# Designing an antibody against a Bacteroidota helix-turn-helix protein

The target is a helix-turn-helix protein from Bacteroidota: MKEISSEEKRLLINLANRIKSLRIEKGYSNYEHFANDSGISRTQYGRYEQGDNLKFLTLCKVLDGLGITLKEFFSEGFDH

The starting antibody Fv, with heavy (HC) and light (LC) chains each numbered sequentially: VH: EVQLVESGGGLVQPDGSLRLSCAVSGYSISSGHILNWIRQAPGKGLEWVASVGAIGGAYYNPSVKGRITISRDDSKNTFYLQMNSLRAEDTAVYYCAREYGDDDAIYFDVWGQGTLVTVSS VL: DIQLTQSPSSLSASVGDRVTITCRASQSVLVDGNNWLNWYQQKPGKAPKLLIYAASSLQSGVPSRFSGSGSGTDFTLTISSLQPEDFATYYCQQEYAYPYTFGQGTKVEIK

The two are predicted to dock like this:
């Protein structure tokens, strides 16, 4: 297994935190309900909110569940 | 080669406390893997106990909720299971395990050899 | 919680036999074409070892005589020709939802 860099870890943490905050803003206090409505396994989704890496198309599935565009999602917290 | 080594098991009295450690070598746990404890009572099957993620969020089996805390110390490449208010049913071999996960699969890919916890009456 | 029920709980077999073990989940573990079910082998005094992940995918280094099948709630582990080193206890395990759960195990013994 290849170790990730400090910058890569920072990006994954930012990704996890943004996904979680947007889920809560959408009105899902329970992440399992969000996962079910989005067609994602509950444990798979839970891992993403804990900082695990995910494929781009899987992120698109999450964003579809959140009702947010890629442009909107990446507008905050990823650039310096 | 990734290795996980448990320590801290032993004999403990009911209502006692014990802290288990899992020392990790062959990779840095700061790289983001989810870490788990799984236990097996003598002659019984496997029971998942707890998970801790890279950000420190934790999930627990309801059977141990409120008595057990999982934690990690990335600077020591080690994670822990703090067990309080121990009962006879907590007697088991405790394994630490690394969780591999991607979008298509989740499984425990590396296991330690286990440490025995015996809660005497 | 998702309960996993294995059948049989134990069996006796001879070297060369075809062995099948079933696992039934109390609710579906299928999402978007993926089955969140694994199979592990455990020998006495040893930690479990992964055999099959995602219901049917063979882990690297596991002999091709092991195979997994099924979907949703019903899953099968098959050993096409039992070898002396295959006498062990086998567990199915789901990772669809917390808490993670294991089947009760199937002990495969020499006849």

Every structure and binding outcome here is computed, not measured.

## 1. HC position 57

Problem: My colleague expects G to H at HC position 57, in CDR-H2, to weaken binding. Do the predictions agree?

Solution: Yes, by a wide margin. The glycine backbone hydrogen-bonds to target Q50, while the variant finds no reliable pose. The loop may need glycine's small size or flexibility.

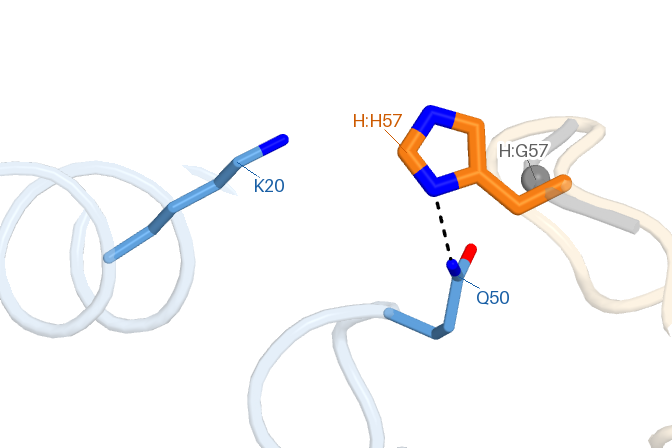
HC G to H at position 57 beside target K20 and Q50, with the old side chain gray, the new orange and target residues blue. Each close-up shows one of several predicted models, with close polar atoms joined by dashes; a bond that most other predictions lack is treated as absent in the text.

## 2. HC position 31

Problem: Consider S to D at HC position 31, in CDR-H1. Does predicted binding rise, fall or hold?

Solution: It falls sharply. Serine grazes target E3 and I4, and the variant cannot be placed with confidence. Aspartate's negative charge may repel E3.

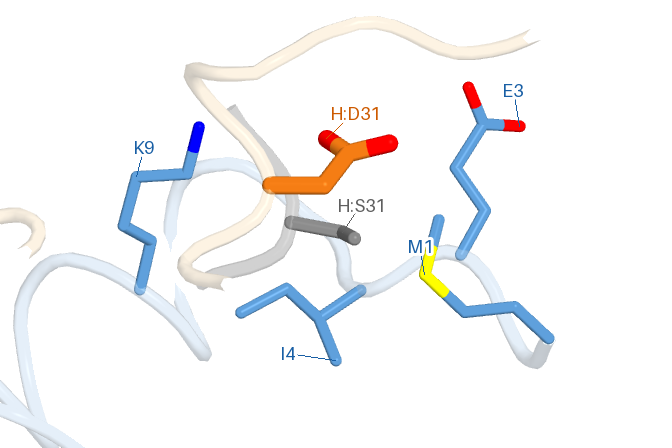
HC S to D at position 31, with target M1, E3, I4 and K9.

## 3. HC positions 34, 57 and 107

Problem: If we swap HC I to R at position 34, G to H at 57 and Y to F at 107, does the modelled hold change?

Solution: Yes, it loosens. In the incumbent, still the starting design, I34 rests against target R47 and Y107 makes no lasting contact. The variant's pose is uncertain. H57 is the suspect, having hurt alone, so the others remain unjudged.

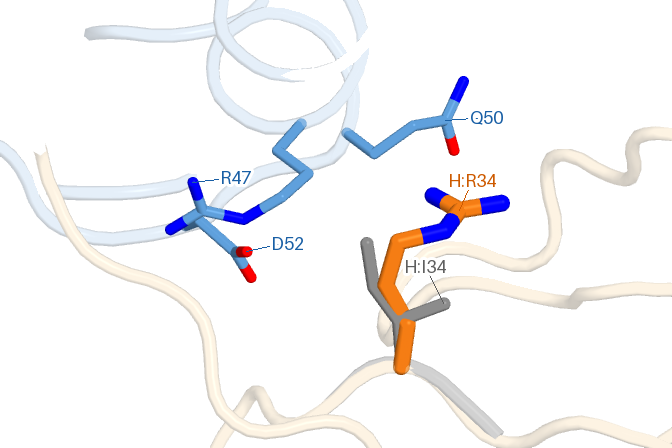
HC I to R at position 34, overlaid on the earlier pose, with target R47, Q50 and D52.

## 4. HC position 28

Problem: Tag the prediction for S to G at HC position 28: better, worse or tie.

Solution: Worse. S28 makes a backbone hydrogen bond with target E3, and the variant has no dependable pose. Glycine keeps that backbone but may leave CDR-H1 too floppy.

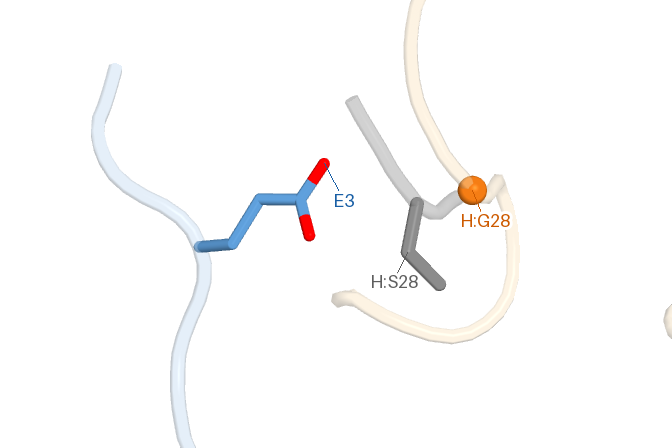
HC S to G at position 28, with target E3.

## 5. HC positions 34 and 105, LC position 36

Problem: My colleague expects weaker binding from HC I to R at position 34, HC A to S at 105 and LC W to H at 36. Is that the prediction?

Solution: No, modelled binding strengthens, and this becomes the incumbent. R34 keeps the contact with target R47 and adds a salt bridge to D52. Position 105 still has no stable contact, while LC H36 keeps target S41 but loses Q44. The charge pairing plausibly helps, though no substitution is isolated.

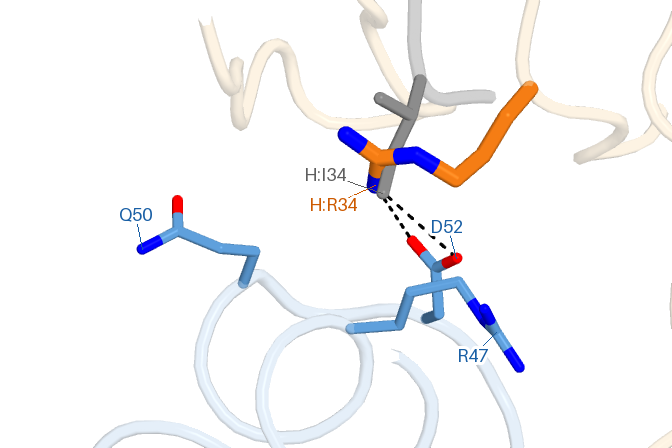
HC I to R at position 34, with target R47, Q50 and D52.

## 6. HC position 31

Problem: Consider S to A at HC position 31. Does it raise, lower or preserve predicted binding?

Solution: It roughly preserves it, so the incumbent stays. Both residues only brush the target's N-terminus, suggesting that the hydroxyl contributes little.

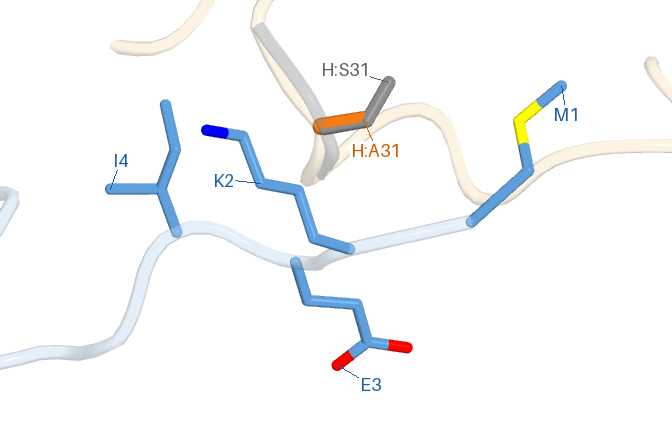
HC S to A at position 31, with target M1, K2, E3 and I4.

## 7. HC position 55

Problem: If we swap I to L at HC position 55, is the predicted grip any different?

Solution: Yes, it tightens, and L55 is carried forward. Leucine keeps target K9 and G51 but loses I13 and Q50, which hardly explains a gain. Its different branching may let neighbors settle: HC R34 and the A58 backbone now hydrogen-bond to target Q50.

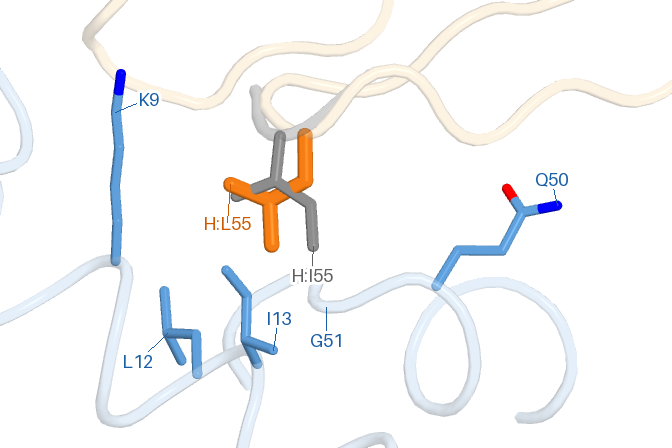
HC I to L at position 55, with target K9, L12, I13, Q50 and G51.

## 8. HC position 54

Problem: Is A to I at HC position 54 predicted to be better, worse or a tie?

Solution: Better, making a new incumbent. Alanine has no consistent contact, whereas isoleucine nestles against target I4 and K9. It probably fills a gap, with lysine's hydrocarbon stem serving as a greasy surface.

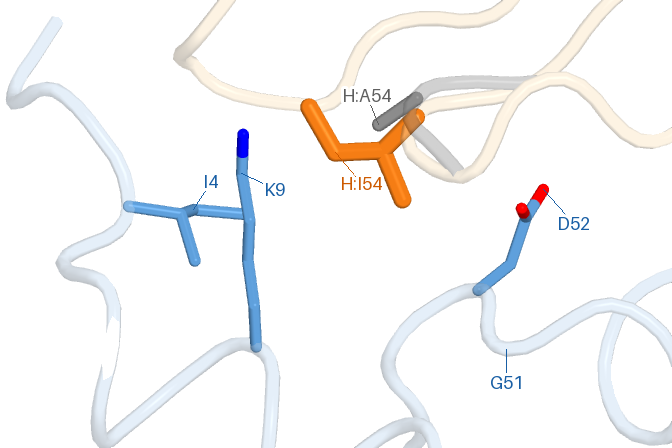
HC A to I at position 54, with target I4, K9, G51 and D52.

## 9. HC position 57

Problem: My colleague thinks G to Q at HC position 57 binds more poorly than the incumbent. What is predicted?

Solution: Much poorer binding, as your colleague suspects. Glycine now only skims target Q50, while glutamine presses against it and hydrogen-bonds to its backbone. However, HC R34 and A58 lose their bonds to Q50, and R34 sits near the like-charged target R47. The new contact seems to cost better ones.

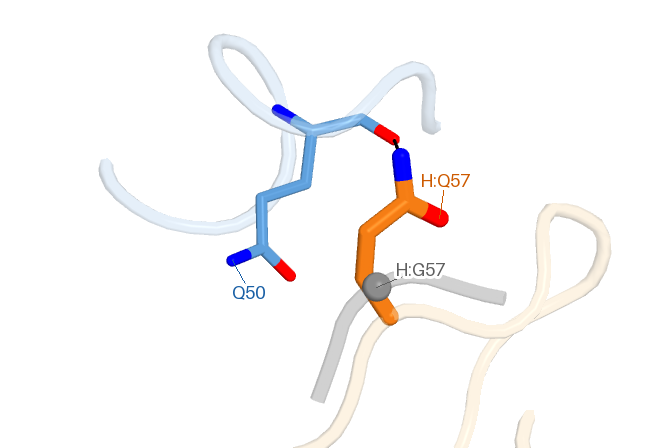
HC G to Q at position 57, with target Q50.

## 10. HC positions 34, 54 and 59

Problem: Consider HC R to E at position 34, I to A at 54 and Y to D at 59. Which way does computed binding move?

Solution: Steeply down. E34 forfeits the links to target D52 and Q50, and A54 no longer reaches I4 or K9. D59 hydrogen-bonds to target Y31 but abandons G46 and Q50. Position 54 undoes a known gain, though all three may contribute.

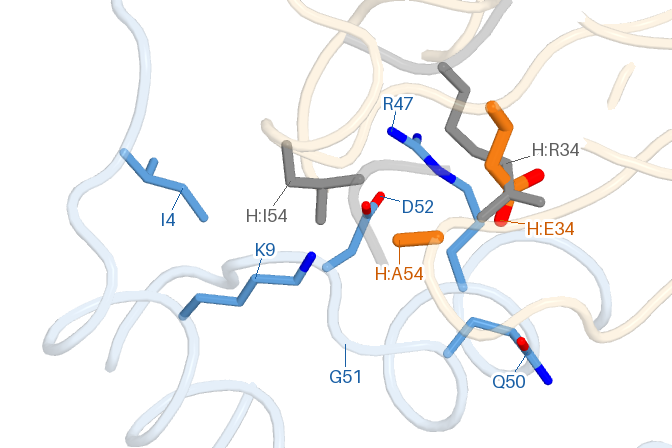
HC R to E at position 34 and I to A at 54, with target I4, K9, R47, Q50, G51 and D52.

## 11. HC positions 32 and 104, LC position 31

Problem: If we swap HC G to W at position 32, HC D to S at 104 and LC V to L at 31, does the modelled hold change?

Solution: Yes, it weakens greatly. W32 lies against target I4 and N53, while the other two positions keep their contacts. Elsewhere, HC S28 loses its hydrogen bond to target E3, and HC D103 slips from L54 and the K55 backbone. Tryptophan's bulk may be responsible, but it is not tested alone.

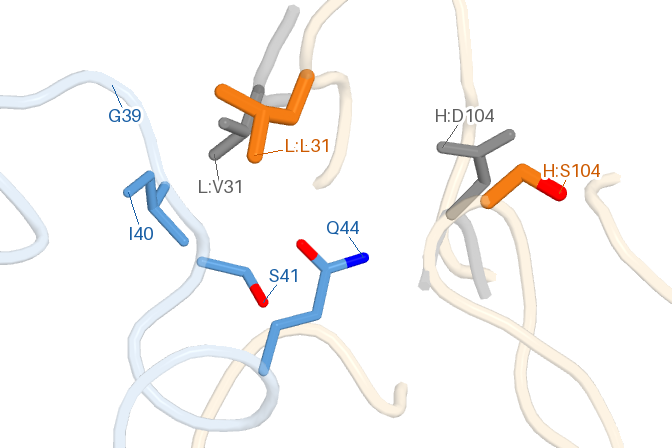
LC V to L at position 31 and HC D to S at 104, with target G39, I40, S41 and Q44.

## 12. HC position 103

Problem: Tag the prediction for D to N at HC position 103, in CDR-H3: better, worse or tie.

Solution: Worse. Asparagine keeps the hydrogen bonds to target Q44, Y48 and T58, but loses the L54 contact and the bond to K55's backbone. A charged carboxylate probably accepts these bonds better than a neutral amide.

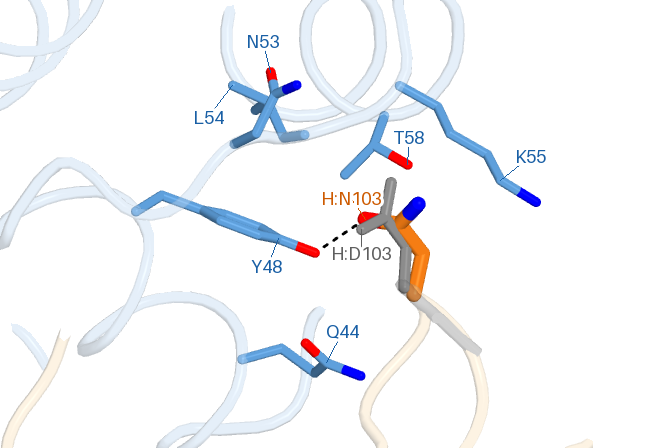
HC D to N at position 103, with target Q44, Y48, N53, L54, K55 and T58.

## 13. HC positions 31 and 33, LC position 36

Problem: My colleague expects HC S to F at position 31, HC H to R at 33 and LC H to Y at 36 to weaken binding. Do the models agree?

Solution: Yes, predicted binding drops. F31 gains packing against target M1 and K2, but R33 gives up histidine's M1 contact, and HC L55 loses target K9. LC Y36 still meets target S41. The blame cannot be apportioned.

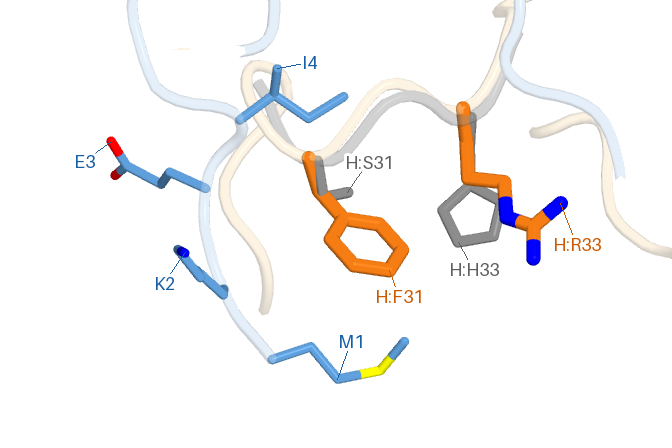
HC S to F at position 31 and H to R at 33, with target M1, K2, E3 and I4.

## 14. LC position 96

Problem: Consider Y to D at LC position 96, in CDR-L3. Does predicted binding rise, fall or hold?

Solution: It rises, and D96 joins the incumbent. Aspartate gives up tyrosine's packing and its hydrogen bond to target N36, but keeps the backbone pairing with R42 and T43. A new salt bridge to R42 likely outweighs the losses.

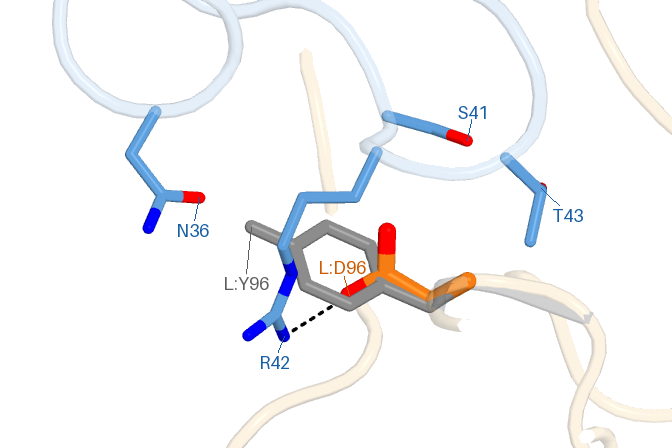
LC Y to D at position 96, with target N36, S41, R42 and T43.

## 15. HC position 31, LC positions 31 and 100

Problem: If we swap HC S to A at position 31, LC V to T at 31 and LC Y to L at 100, is the predicted grip different?

Solution: Yes, it improves, and all three are kept. HC A31 retains target M1, LC T31 keeps I40 and S41 but drops G39, and LC L100 only grazes T43. These contacts do not explain the gain. New packing elsewhere, HC D103 against target Y48 and LC D32 against K61, may contribute.

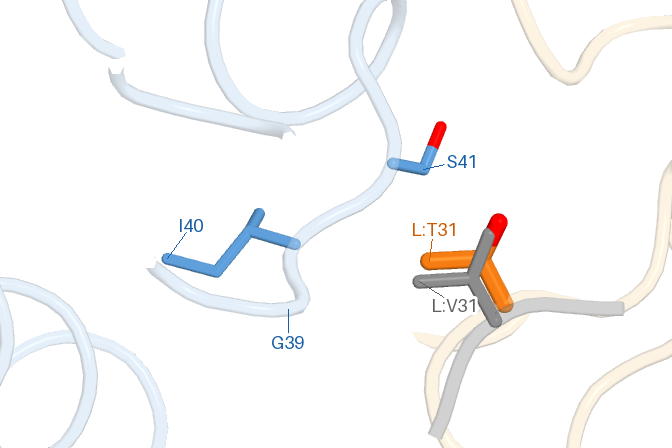
LC V to T at position 31, with target G39, I40 and S41.

## What the predictions favor

Variant 15 is the best overall, predicted to bind far better than the start and with a confident interface: VH: EVQLVESGGGLVQPDGSLRLSCAVSGYSISAGHRLNWIRQAPGKGLEWVASVGILGGAYYNPSVKGRITISRDDSKNTFYLQMNSLRAEDTAVYYCAREYGDDDSIYFDVWGQGTLVTVSS VL: DIQLTQSPSSLSASVGDRVTITCRASQSVLTDGNNHLNWYQQKPGKAPKLLIYAASSLQSGVPSRFSGSGSGTDFTLTISSLQPEDFATYYCQQEDAYPLTFGQGTKVEIK

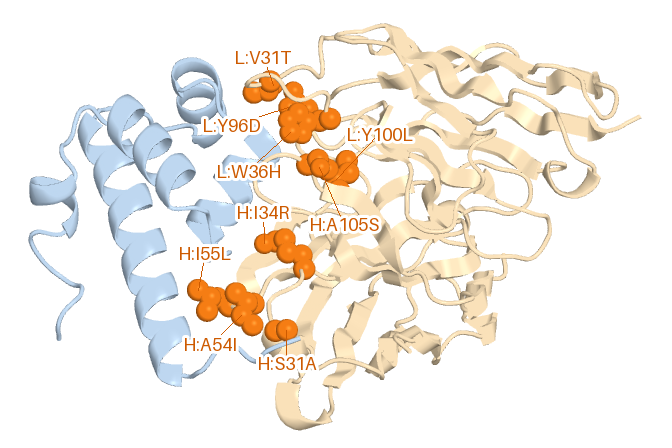
The whole final complex, with the target pale blue, the binder pale orange and changed side chains as orange spheres.

The predictions favor matched charges. Aspartate at LC 96 pairs with target R42, and aspartate at HC 103 anchors a hydrogen-bond network with Q44, Y48, K55 and T58. Arginine at HC 34, never tested alone, links target D52 and Q50. HC D74, E99 and D102 and LC D32 form further salt bridges, to target K9, R47, K55 and K61 respectively.

Near target K9, the models prefer isoleucine at HC 54 and leucine at HC 55. They also retain HC Y59 against target Y31, G46 and Q50, and the CDR-L3 backbone against R42 and T43.

They favor glycine at HC 57, serine at HC 28 and a small, neutral residue at HC 31. The things to avoid are an acid at HC 31 beside target E3, a neutral amide at HC 103, and added bulk that wins one contact while displacing its neighbors.